User: What surface does this minibinder cover on its target, a YbaB/EbfC family DNA-binding protein?

Target: MSHPAPYPVRLADEITRQLGQLSDHLSQLPPPQAAQVIARVLDPDNGVLGGVTHLVITGSHFAKSEAERGALPAEVWLAMGRAANELHDISLDLDEHQDLLQHLGTRPATSAAKPPAPAPLVVRRRR

Starting binder: EDYFEEIFRRYEAGYEMPYEELEEELEARGISPEEFARRMLERFPESEEFVENFLRYLRHARR

The two are predicted to dock like this:
Amino acid sequence: MSHPAPYPVRLADEITRQLGQLSDHLSQLPPPQAAQVIARVLDPDNGVLGGVTHLVITGSHFAKSEAERGALPAEVWLAMGRAANELHDISLDLDEHQDLLQHLGTRPATSAAKPPAPAPLVVRRRR
Amino acid sequence: EDYFEEIFRRYEAGYEMPYEELEEELEARGISPEEFARRMLERFPESEEFVENFLRYLRHARR
């Protein structure tokens, strides 16, 4: 019987799976609920995006340490450092819109019901 | 061989230290973000976007 991957590797796989599930739900949610989910995901401090950013920062510390030992090319360390800062920049760019997302998220889902289709008077007009 | 010579060498080589690590190094050496920004822009005028983003990060982190 093969050994399962170590727990932290399985945890990364489970997070990846759950992100896919969340994405699937998001694509089917009414706009107010989708906005609530998006605002939570994009929160730079407490959301998924912030969590990913912190993982990249942890990875850059690892890559720096391994580059200092000669075990990893310095290019990996440089790439991870830039990625971490770019993720911070993206997070803060998106944070400027949090109030709008939160406002949309407080609307009742049914208040955004589709307007009635226009009557097909056009189809019967003048012909 | 002061600390700014090391920062400038890293920047020329294309290395961007993660903002959290840069913040910690500046604090440990008593260098204000304003002094860092002034010295960076003086040496590398094209670094304006990096410096502005770092300062924005610091303002957010301090809330």

Model: It mainly covers a helical stretch running from the target's hydrophobic W77 and L78, past R82, N85 and H88, to an acidic patch where D89, D93 and E96 surround L92. The binder meets it with the loop at positions 14 to 18, helix 2 and helix 4. All structures and binding outcomes here are computed, not measured. The starting binder is the first baseline.

User: Is P18I with Y19T and E20R enhancing, neutral or detrimental for affinity?

Model: Detrimental, by prediction. In the baseline, loop residue P18 rests on target G81, while Y19 in helix 2 lies against target N85, H88 and D89, hydrogen bonding to D89. Binder E20 only grazes the surface. The mutant cannot be placed reliably, possibly because threonine lacks tyrosine's reach, though no mutation is isolated.

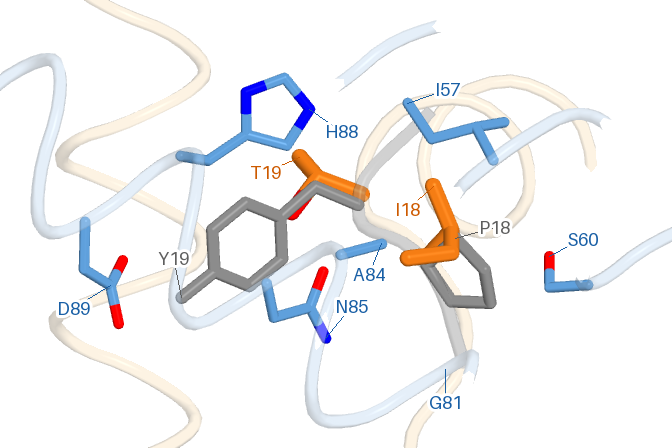
P18I and Y19T overlaid on the baseline pose near target G81, N85, H88 and D89, with old side chains gray, new ones orange and target residues blue. Only one of the repeated predictions is pictured each time, with dashes for its possible hydrogen bonds; the text counts only contacts that most of the models share.

User: Would E20I alone hurt binding?

Model: No, likely no real effect. The glutamate brushes target H54, I57 and H88, and isoleucine makes no lasting contact, so little is lost.

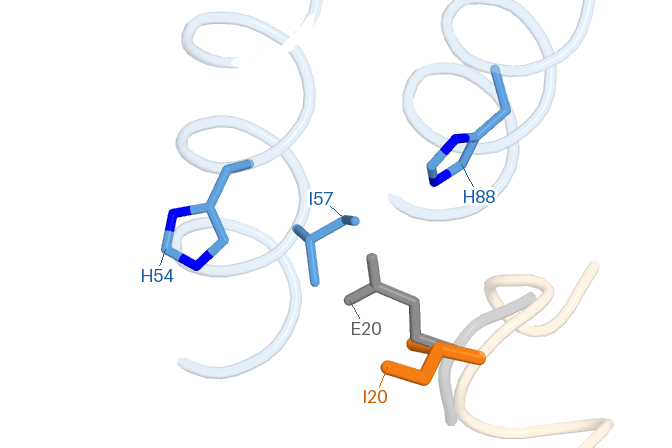
E20I beside target H54, I57 and H88.

User: Do E16D, Y57E and R63E together improve or spoil binding?

Model: They are predicted to spoil it. Binder E16 originally leans on target R82 and binder Y57 on target H88, while the terminal R63 is free. No dependable bound structure emerges. Replacing an aromatic ring with a negative charge near the acidic patch may contribute.

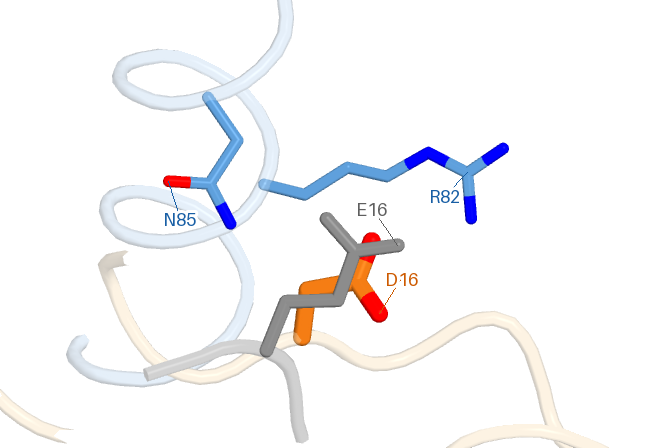
E16D beside target R82 and N85.

User: Suppose E20I, L22F and A61R were introduced. What would happen?

Model: Probably little change in binding. Binder I20 skims target I57, and positions 22 and 61 hold no contact before or after. Binder E21 gains contact with target H61 without evident benefit, so the baseline stays.

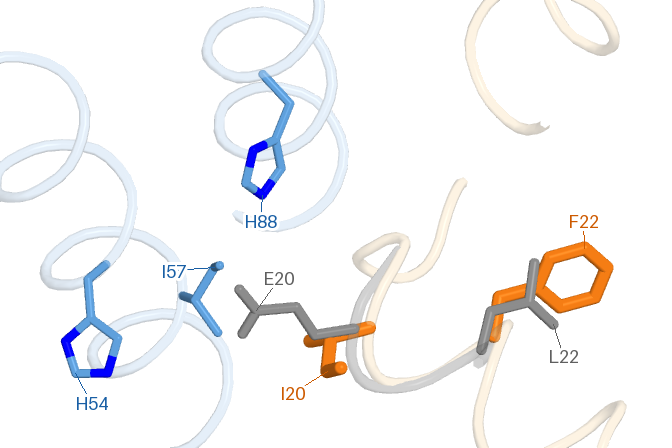
E20I and L22F with target H54, I57 and H88.

User: How would you classify A61R alone?

Model: Neutral, as modelled. Neither alanine nor the much longer arginine engages the target from this helix 4 position.

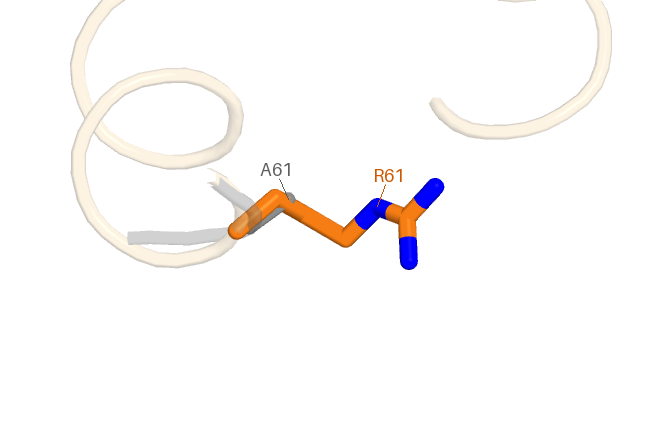
A61R, with no target residue near enough to draw.

User: Would R63L hurt how the binder sticks?

Model: No, little effect is expected. The binder's last residue stays unengaged. Elsewhere, binder E20 settles against target I57, and binder G14 loses its backbone hydrogen bond to target R82.

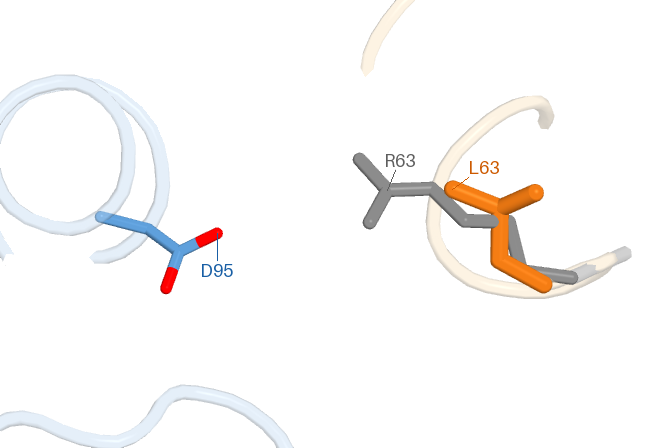
R63L near target D95.

User: Does combining E16Y, N53R and H60R tend to improve or spoil binding?

Model: It tends to spoil it in the predictions. In the baseline, E16 touches target R82, while N53 and H60 in helix 4 hydrogen bond to target D89 and D45, respectively. The mutant's placement is uncertain. Arginine complements those acids in charge but may be too long, and E16Y could also contribute.

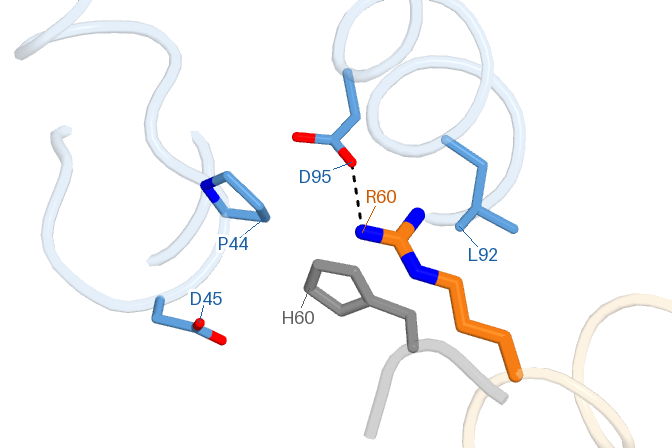
H60R among target P44, D45, L92 and D95.

User: What would happen with F50N?

Model: Probably little change in binding. This helix 4 phenylalanine scarcely reaches target N85, and asparagine holds no contact. The bond from binder G14 to target R82 disappears again, suggesting it is dispensable.

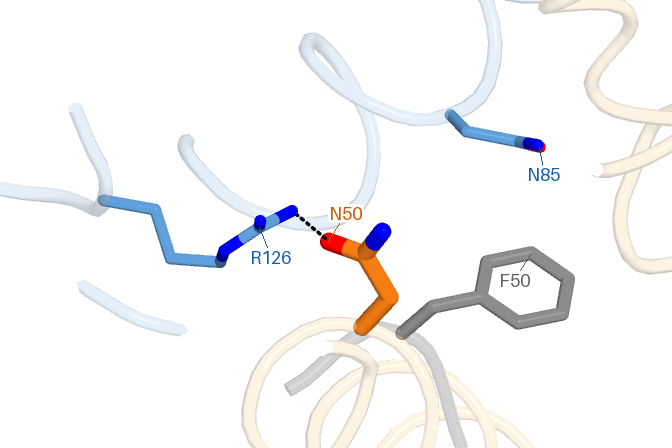
F50N near target N85 and R126.

User: Is R56A enhancing, neutral or detrimental?

Model: Detrimental to predicted affinity. From helix 4, R56 forms salt bridges with target D93 and E96, hydrogen bonds to the backbone of target D89 and lies across target L92. With alanine, no convincing complex forms. This single mutation suggests that arginine's length and positive charge anchor the binder at the acidic patch.

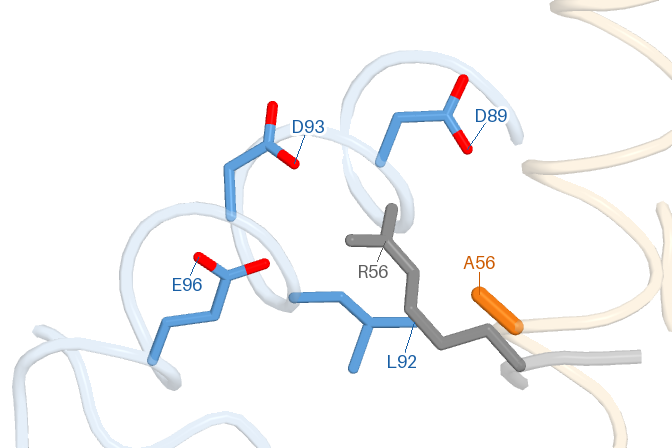
R56A facing target D89, L92, D93 and E96.

User: Would Y15Q, E16P and R56W hurt?

Model: Yes, they're predicted to hurt. The baseline's Y15 covers target W77 and L78, E16 meets target R82, and R56 pairs with the target's acids. The mutant has no trustworthy docking position. A lost aromatic ring, a loop constrained by proline and missing salt bridges are all plausible causes.

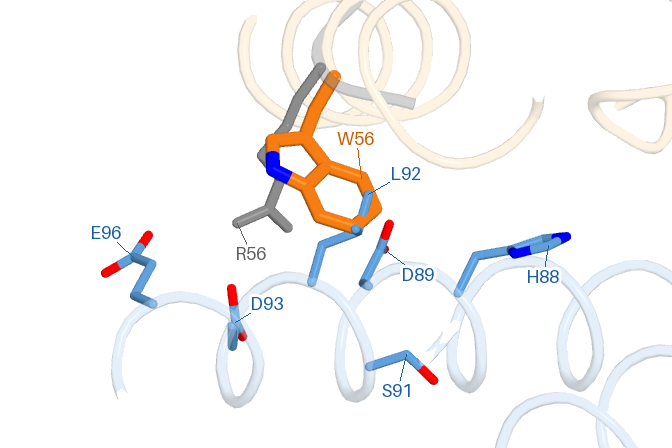
R56W overlaid on the baseline pose near target D89, L92, D93 and E96.

User: Does L22F alone improve or spoil binding?

Model: It greatly improves predicted binding and gives the new baseline. Neither side chain at this helix 2 position holds a target contact. However, binder R10 now meets target L78, and binder Y11 rests on target R82 and takes over from binder G14 in making a backbone hydrogen bond to it. Phenylalanine may alter internal packing so that helix 1 reaches the target.

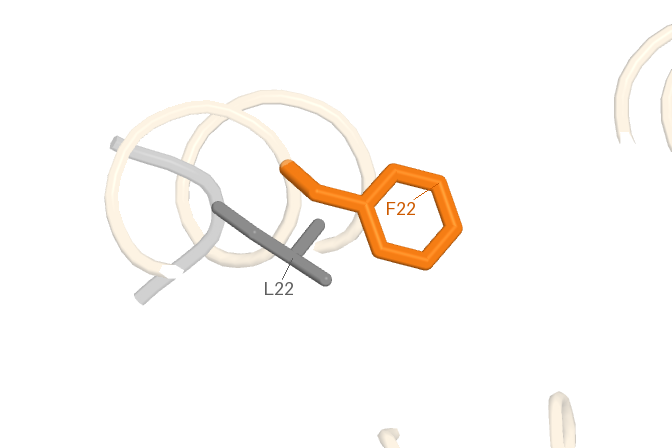
L22F, with no target residue within drawing range.

User: Suppose E20I were added to this baseline. What would happen?

Model: Binding would probably weaken sharply. Position 20 has no stable contact either way, yet the new helix 1 contacts vanish. Gains between binder E21 and target H61, and binder H60 and target D45, do not compensate. The effect seems indirect, and may explain why L22F brings no benefit alongside E20I and A61R.

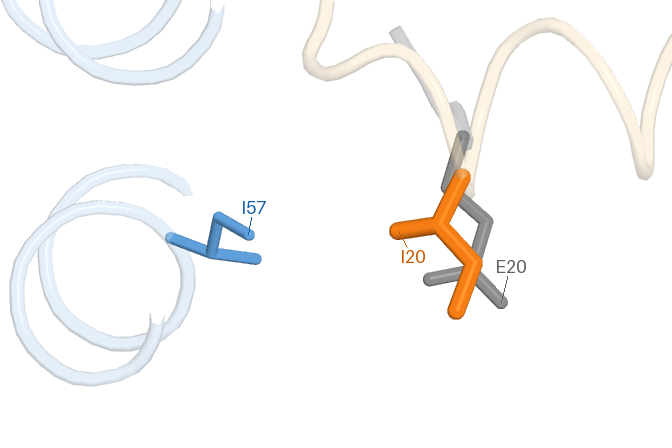
E20I near target I57.

User: How would you classify Y19K with N53Q and R56Y?

Model: Strongly detrimental, by prediction. All three original residues hydrogen bond to target D89, and binder R56 also pairs with target D93. The mutant cannot be positioned with confidence, plausibly because that whole network is disturbed at once.

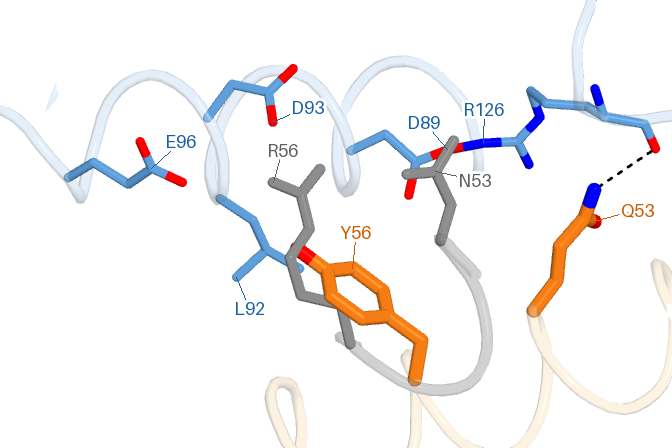
R56Y and N53Q near target D89, L92, D93, E96 and R126.

User: Would Y3F, E6R and E20I together hurt?

Model: No, they're actually predicted to help, and this mutant becomes the baseline. Positions 3 and 6 in helix 1 have no persistent target contact before or after. Binder I20 grazes target I57, and binder H60 now nestles against target D45. These contacts hardly explain the gain. Since E20I alone harms the same baseline, the helix 1 mutations apparently change how it is tolerated.

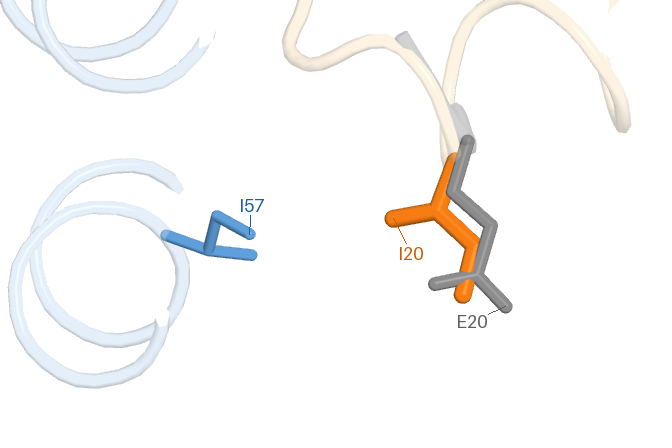
E20I beside target I57.

User: Does E52D improve or spoil binding?

Model: It seems to do neither in the model, so it is not kept. Though shorter, aspartate preserves the salt bridge from helix 4 to target R125.

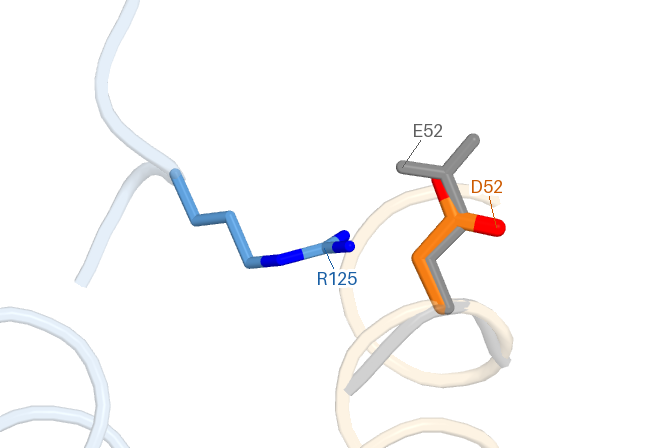
E52D beside target R125.

User: Suppose E16W, M17W and P18T were introduced. What follows?

Model: Predicted binding would weaken greatly. Binder W16 still touches target R82 and N85 but loses glutamate's salt bridge and hydrogen bonds to them. Binder W17 keeps methionine's contacts. T18 retains target I57 but trades proline's packing against target S60 and G81 for a hydrogen bond to target H61. Helix 1 also loses its contacts, suggesting that the bulkier loop seats differently.

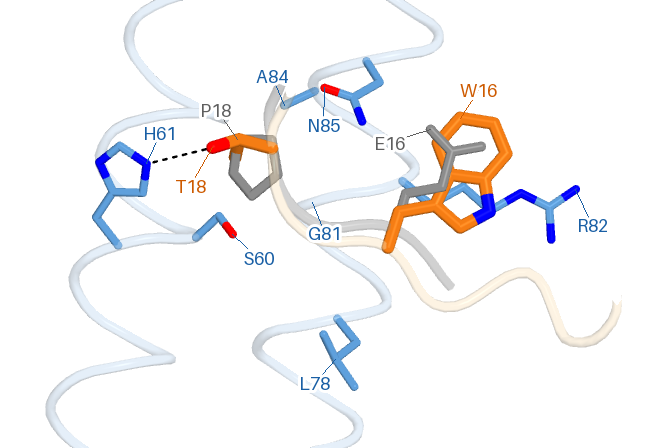
E16W and P18T among target S60, H61, L78, G81, R82 and N85.

User: Is Y15R with I20M and R56Y enhancing, neutral or detrimental?

Model: Strongly detrimental, as computed. Binder R15 keeps tyrosine's contacts with target E75, L78 and A79 and adds a salt bridge to E75, while M20 loses a faint touch on target I57. Binder Y56 retains target L92 and reaches target R124 and E96, but gives up the bonds to target D89 and D93. Binder H60 also releases target D45. Losing R56 is a plausible cause, consistent with R56A, though not isolated here.

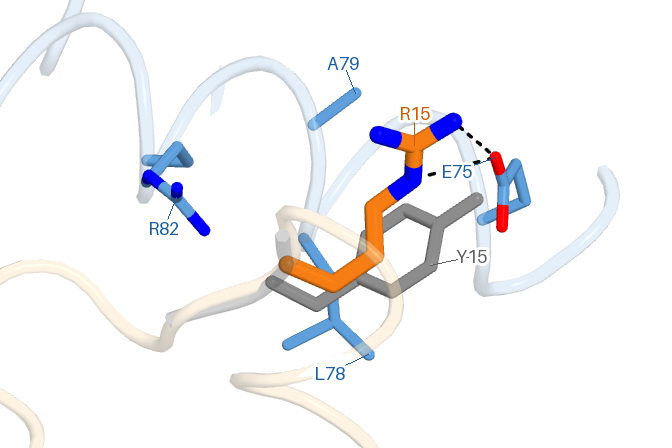
Y15R among target E75, L78, A79 and R82.

User: Which design is best overall, and what does this target want?

Model: The best carries Y3F, E6R, E20I and L22F, with a confidently modelled interface and far better predicted binding than the start.

Final binder: EDFFERIFRRYEAGYEMPYIEFEEELEARGISPEEFARRMLERFPESEEFVENFLRYLRHARR

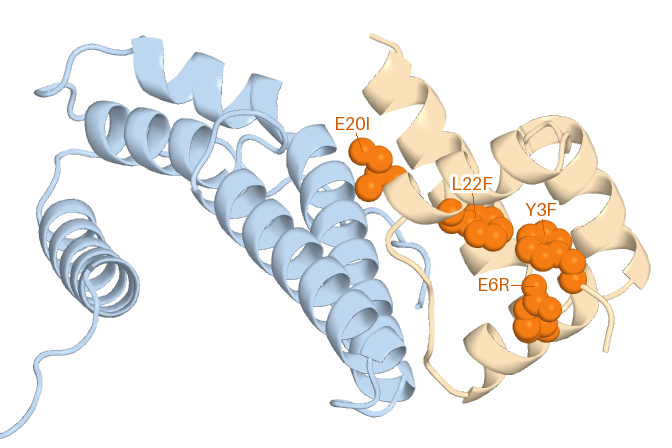
The final complex, with the target pale blue, the binder pale orange and the Y3F, E6R, E20I and L22F side chains as orange spheres.

The predictions favor arginine at binder position 56, facing the acidic patch, supported by hydrogen bonding side chains at Y19, N53 and H60 and an aromatic Y57 against target H88. In the binder's loop, they favor Y15 over target L78, an acidic E16 at target R82, a hydrophobic M17 on target W77 and a compact P18 against target G81. Apart from R56, these preferences rest on contacts and combined mutations. At the edges, binder E21 pairs with target K64, and either acid at position 52 suits target R125.

Away from the contact surface, they favor phenylalanine at binder position 22, which appears to bring R10 and Y11 onto the target. They disfavor replacing R56, crowding the loop, changing several partners of target D89 together, and adding E20I to the F22 binder without Y3F and E6R.